Mutations in an antibody Fv against a zinc ribbon protein

The target is a zinc ribbon domain-containing protein from Streptomycetaceae.

Target sequence: MPVRYRAACPDCRASFELTPGALRLAIGASRRTTFYSFTCPECGAAVRKPAGERIVELLSGGGVSTLRLHPTTS

Starting Fv, with VH and VL each numbered sequentially: VH: QVQLQQPGAELVKPGASVKLSCKASGYTFTDDNIHWVKQRPGRGLEWIGRIYPGRGAVKYNEKFKSKATLTVDKPSSTAYMQLSSLTSEDSAVYYCARLREKGGTSSFYWGQGTTLTVSS VL: QAVVTQESALTTSPGETVTLTCRSSTGAITPRNEVNWVQEKPDHLFTGLIGGFMQRIPGVPARFSGSLIGDKAALTITGAQTEDEAIYFCALRVGGLMVFGGGTKLTVL

All structures and outcomes here are computed predictions, and none has been verified by measurement.

Does VH Y52H/S106Y hurt the antibody's binding?

Prediction: Yes, severely, and the starting design is kept. VH Y52 lies against target P41 through G44 and hydrogen bonds to the P41 backbone, while VH S106 only grazes target R24. The candidate has no reliable placement on the target. Histidine may cover that loop less well, or tyrosine may crowd R24.

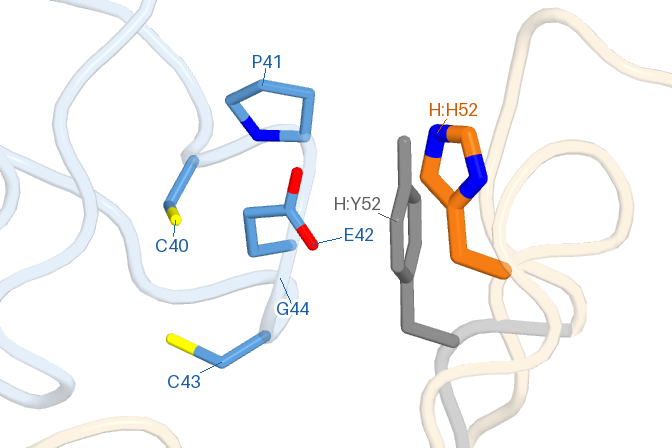
VH Y52H beside target C40 through G44, with the old side chain gray, the new one orange and target residues blue. Each close-up shows one of several predicted models, with close polar atoms joined by dashes; some don't hold up in repeat predictions, and the text doesn't count them.

Does VH R55K with VL R93E raise, lower or preserve binding?

Prediction: It raises it, and both mutations are carried forward. VL R93 holds a positive charge close to target R48, and glutamate turns that likely repulsion into a salt bridge. VH K55 still rests on target E42 but lacks the arginine's salt bridge. The charge reversal is a plausible source of the gain, though it is not tested alone.

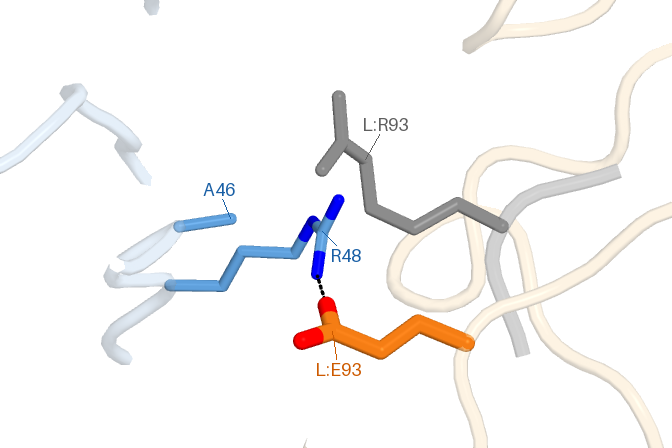
VL R93E beside target A46 and R48.

Is the antibody a worse binder after VH T105R with VL R32T than the best design so far?

Prediction: Yes, it binds worse, and neither mutation stays. The backbone of VH T105 hydrogen bonds to target R24, whereas arginine finds no lasting contact. VL T32 keeps the contact with target F35 and one hydrogen bond to R48, but gives up P50 and the bond to the R48 backbone, perhaps for lack of reach.

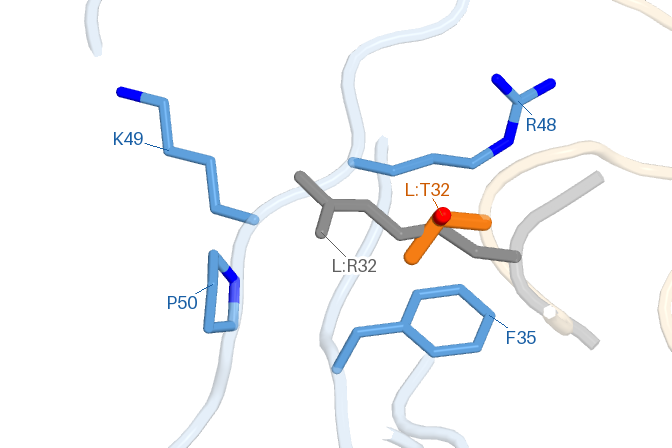
VL R32T beside target F35, R48 and P50.

Does VH E101N with VL M54Q hurt binding?

Prediction: No, it helps, and this becomes the best design so far. VH E101 forms a salt bridge with target R24 and a hydrogen bond to T39, while asparagine only brushes R24 and S37. Its CDR-H3 neighbors engage instead: VH G103 and S106 hydrogen bond to target R24, and VH G104 to target S65. These bonds may outweigh the losses, which include the salt bridges from VL E34 to target R24 and from VL E93 to target R48. Neither residue at VL 54 makes steady contact, but a contribution cannot be excluded.

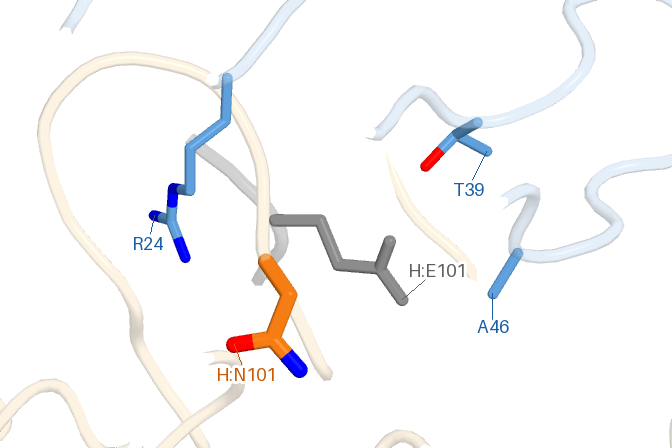
VH E101N beside target R24, T39 and A46.

Does VH R50W/G103A with VL F53L/E93K raise, lower or preserve binding?

Prediction: It lowers it sharply, and the candidate is dropped without a dependable pose. VH R50 hydrogen bonds to the backbone of target C43, and VL F53 covers a broad target patch including A26, F35, L67 and L69. Leucine probably fills that patch less well, and VL K93 could restore repulsion with target R48.

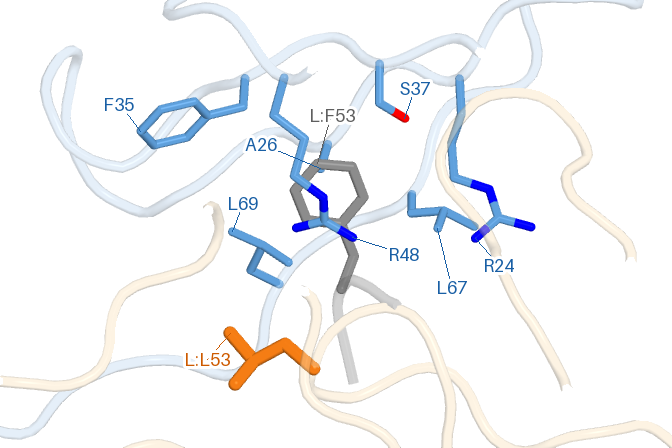
VL F53L laid onto the earlier design's pose, near target A26, F35, L67 and L69.

Is the antibody a worse binder after VH G103Y with VL Q54F?

Prediction: Yes, far worse, so both are discarded. VH Y103 trades glycine's backbone hydrogen bond to target R24 for packing and a backbone bond at G21, and VH G104 loses target S65. VL F54 makes no steady contact. Although VL E93 regains its salt bridge to target R48, the rearranged CDR-H3 contacts may cost more.

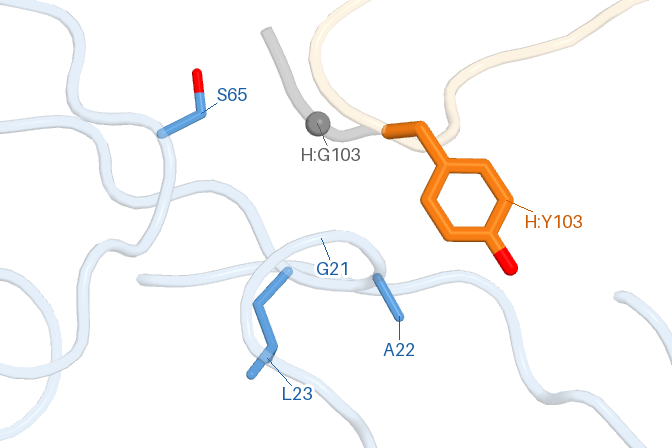
VH G103Y beside target G21, A22, L23 and S65.

Does VH Y52R with VL P31H/N33G/F53M hurt binding?

Prediction: Yes, badly, and none is kept. The mutations remove the VH Y52 ring from the target loop around P41 and the VL F53 ring from the patch around target F35. They also alter VL P31 and N33, whose backbones hydrogen bond to target R48. No convincing complex emerges, so the damage cannot be traced to one site.

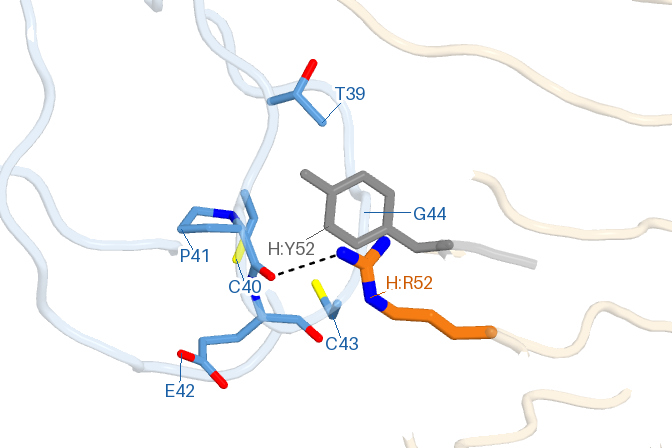
VH Y52R beside target T39 through G44.

Does VH N33Y/R50I with VL G52P/F53E raise, lower or preserve binding?

Prediction: It lowers it greatly, leaving the best design so far unchanged. VH N33 and R50 hydrogen bond to the backbones of target G44 and C43, a job isoleucine's side chain cannot do. VL E53 would put a charge on a partly hydrophobic patch, and proline could distort CDR-L2. With no trustworthy pose, these remain inferences.

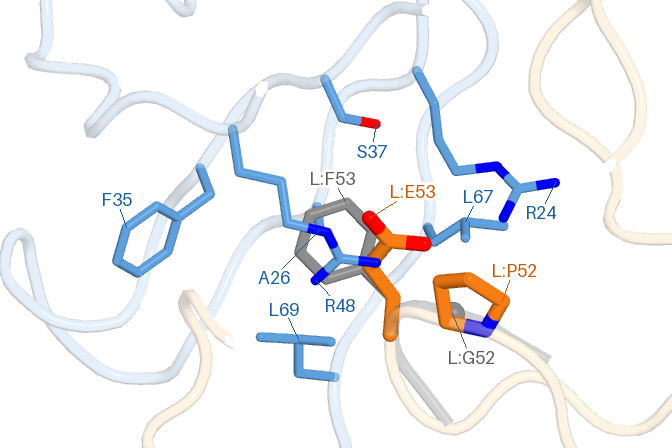
VL G52P/F53E laid onto the earlier design's pose, near target R24, F35, R48 and L69.

Is the antibody a worse binder after VH G103Y with VL E34F?

Prediction: Yes, it binds worse and is set aside. VL F34 lies against target A46 and R48 but cannot reproduce glutamate's salt bridge to R48. The antibody shifts, with VH Y103 resting on target R24 and its backbone bonding to S37. VH R50 loses its bond to target C43, and VL E93 approaches the like-charged target D11. The new packing apparently fails to compensate.

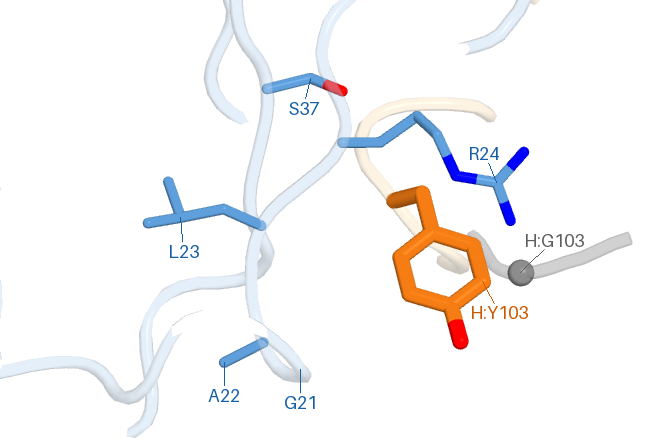
VH G103Y near target G21, R24 and S37, with the old binder laid onto the new pose.

Does VH R50K/G103S/G104N with VL P31D hurt binding?

Prediction: Yes, heavily, and the candidate is rejected with its placement unresolved. VH G103 and G104 use their backbones to bond to target R24 and S65, an arrangement that may rely on glycine's flexibility. Lysine keeps the charge of VH R50 but not its hydrogen-bonding geometry, and VL D31 would bring a charge beside target F35.

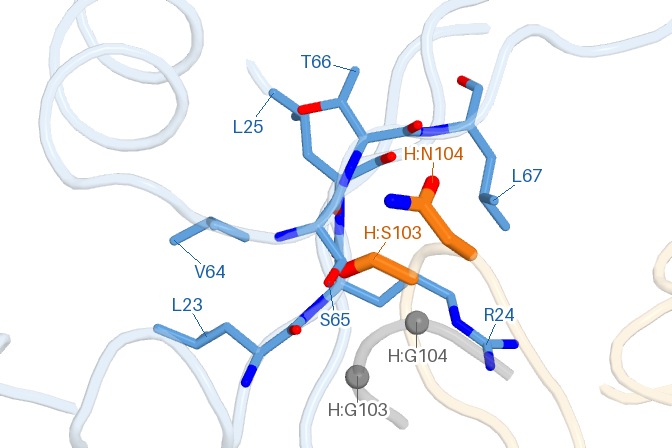
VH G103S/G104N laid onto the earlier design's pose, near target R24, S65 and L67.

Does VH R50S/G103D raise, lower or preserve binding?

Prediction: It lowers it steeply, and neither mutation is retained. No clear pose results. Serine is probably too short to replace the bond from VH R50 to target C43. Aspartate might seem a good partner for target R24, but VH G103 binds that residue through its backbone, and a new side chain need not point the same way.

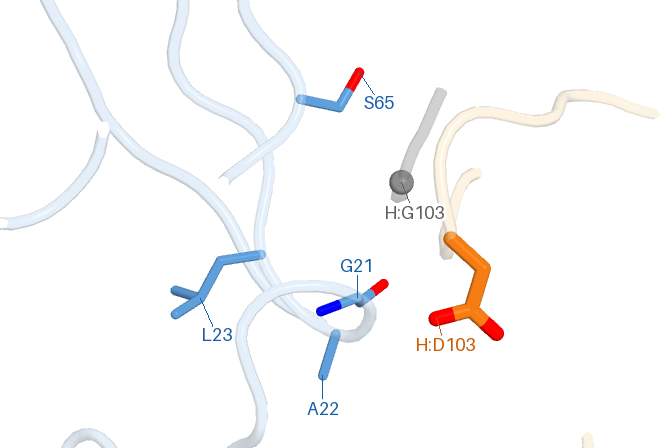
VH G103D beside target G21, A22, L23 and S65.

Is the antibody a worse binder after VH Y52W with VL P31D?

Prediction: Yes, much worse, and the pair is dropped. VH Y52 fits against target T39, P41, C43 and G44, where tryptophan may be too bulky. VL P31 touches target F35 and bonds to R48 through its backbone, and aspartate could loosen that part of CDR-L1. The modelled complex is too uncertain to separate these explanations.

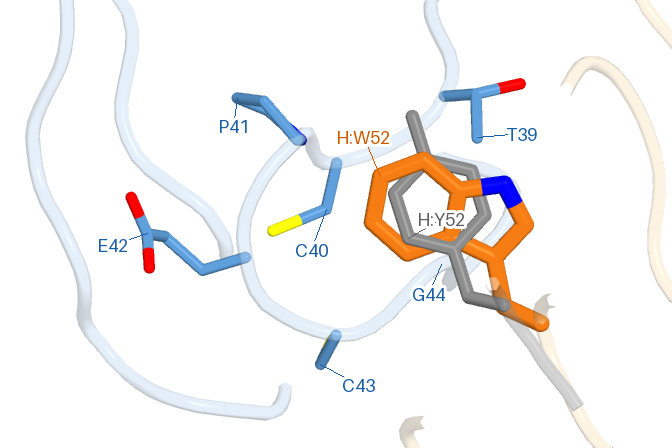
VH Y52W beside target T39 through G44.

Does VH Y52H/N101R hurt binding?

Prediction: Yes, by a wide margin, so the best design so far stands. Histidine again replaces the tyrosine on the target's P41 loop, and again no reliable pose appears. VH N101 sits at the edge of target R24, however, so arginine there could add repulsion of its own.

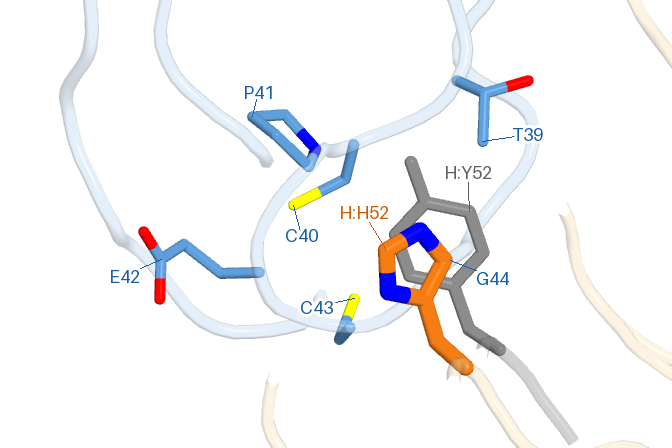
VH Y52H beside target T39, P41, C43 and G44.

Does VH G103D with VL R32Y raise, lower or preserve binding?

Prediction: It lowers it greatly, and both are discarded. VL Y32 keeps the contact with target F35 and adds hydrogen bonds to target R32 and R48. But VH D103 loses the bond to target R24 and merely skims G21 and A22, while VH G104 and S106 lose their bonds to target S65 and R24. The loosened CDR-H3 probably outweighs the VL gains.

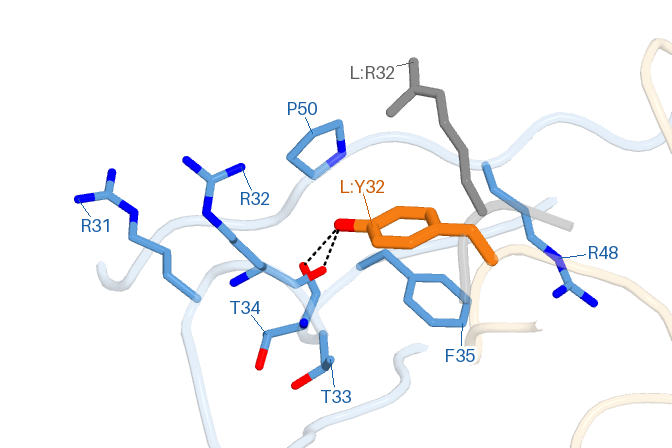
VL R32Y beside target R32, F35 and R48.

Is the antibody a worse binder after VH N101E/S106A with VL R32K/F53L?

Prediction: Yes, far worse, and nothing carries forward. Alanine lacks the hydroxyl of VH S106, which hydrogen bonds to target R24. VL R32 and F53 both touch target F35, and their replacements lack flat groups to lay against its ring. Any of these could matter, as no credible pose is found.

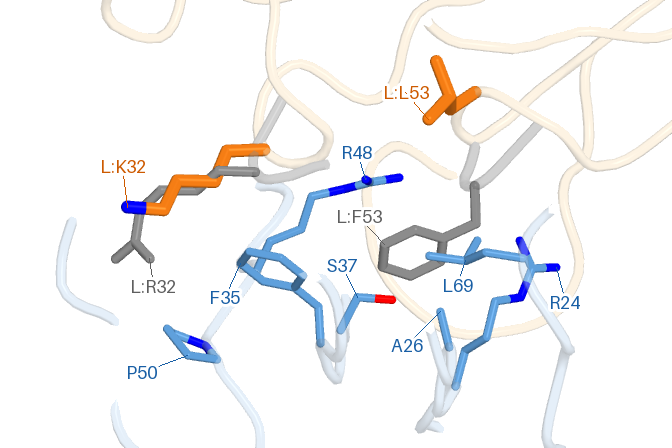
VL R32K/F53L laid onto the earlier design's pose, near target R24, F35, R48 and P50.

Does VH Y52F/N101E hurt binding?

Prediction: No, binding is essentially unchanged, and the best design so far stays. VH F52 still covers target P41, C43 and G44, exchanging T39 for E42, which suggests that the six-membered ring matters more than the hydroxyl. VH E101 only grazes target R24, much as asparagine does, so asparagine does not appear essential here.

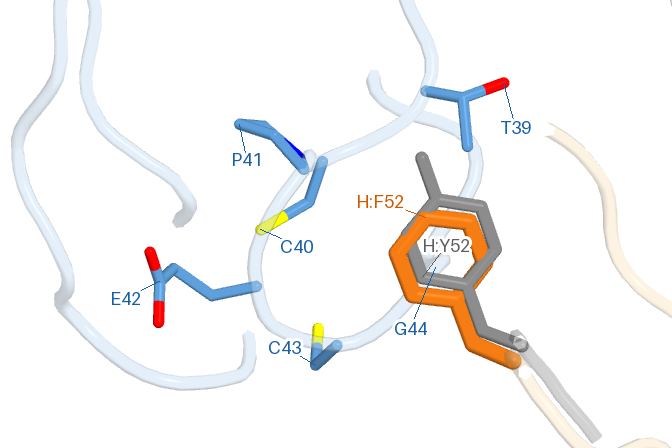
VH Y52F beside target T39 through G44.

Does VH I34M/G103Y with VL F53W/G96Q raise, lower or preserve binding?

Prediction: It raises it, and all four mutations are carried forward. In a shifted pose, VH Y103 keeps the backbone bond to target R24 and spreads over R24, A26, F35, L67 and L69, much of the patch VL F53 previously covered. VL W53 sits instead on target L69 and H70. VH N101 and K102 gain bonds to target T39 and G21, while VH G104 and T105 lose theirs. VH M34 makes no steady contact, and VL Q96 just reaches target D11. Since VH G103Y also appears in two poorer candidates, its value seems to depend on context, perhaps on tryptophan vacating the patch.

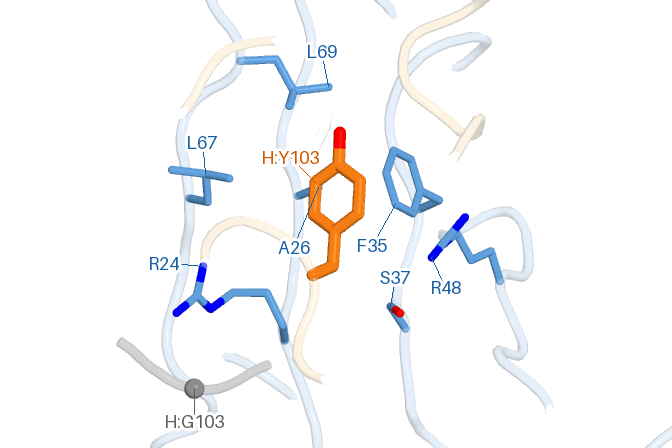
VH G103Y near target R24, A26, F35, L67 and L69, with the old binder laid onto the new pose.

Is the antibody a worse binder after VL P31I/E34Q than the best design so far?

Prediction: Yes, much worse, and neither is adopted. VL I31 adds target T33 and F35 to proline's contact with L69, but VL Q34 touches target R48 without the salt bridge. The pose moves, VH K102 loses its bond to target G21, and VH Y103 loses its bond to target R24 and its contact with A26. Either the missing charge or the reshaped CDR-L1 could be responsible.

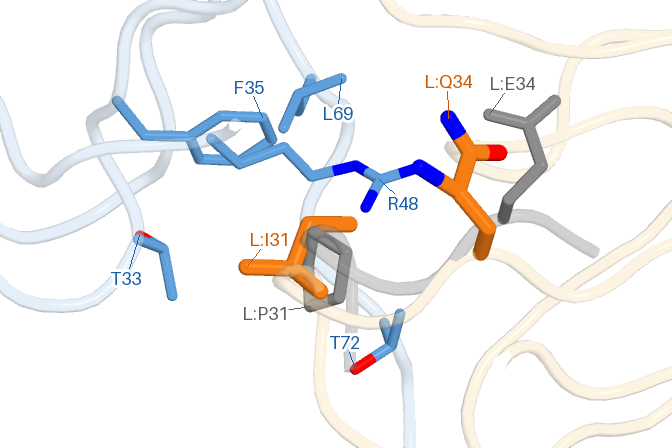
VL P31I/E34Q beside target T33, F35, R48 and L69.

The best design overall carries VH I34M/R55K/E101N/G103Y and VL F53W/M54Q/R93E/G96Q. It is predicted to bind far better than the starting Fv, with moderate confidence in the modelled interface.

Final sequence: VH: QVQLQQPGAELVKPGASVKLSCKASGYTFTDDNMHWVKQRPGRGLEWIGRIYPGKGAVKYNEKFKSKATLTVDKPSSTAYMQLSSLTSEDSAVYYCARLRNKYGTSSFYWGQGTTLTVSS VL: QAVVTQESALTTSPGETVTLTCRSSTGAITPRNEVNWVQEKPDHLFTGLIGGWQQRIPGVPARFSGSLIGDKAALTITGAQTEDEAIYFCALEVGQLMVFGGGTKLTVL

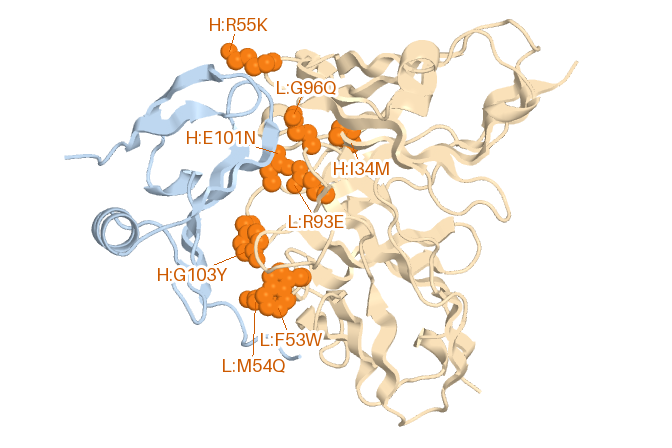
The whole final complex, with the target pale blue, the binder pale orange and side chains that differ from the start as orange spheres.

What does this target want from a binder?

At the target's P41 to G44 loop, the predictions favor tyrosine or phenylalanine at VH 52, flanked by VH N33 and R50 as hydrogen-bond partners for the target backbone. Around target R48 they favor glutamates at VL 34 and 93, with VL R32 lying on nearby target F35 and P50. The patch formed by target A26, F35, L67 and L69 appears to want an aromatic ring, supplied first by VL F53 and finally by VH Y103, with VL W53 and Q54 extending the interface to target H70. VH K55 and K59 pair with the acidic target E42 and D11.

The predictions disfavor candidates that replace VH R50, put histidine, arginine or tryptophan at VH 52, remove the ring at VL 53, neutralize VL E34, make VL 93 positive or alter VL P31 or R32. Alanine, serine and aspartate at VH 103 also appear only in much poorer candidates. Every candidate combines mutations, so these preferences are inferred from recurring patterns.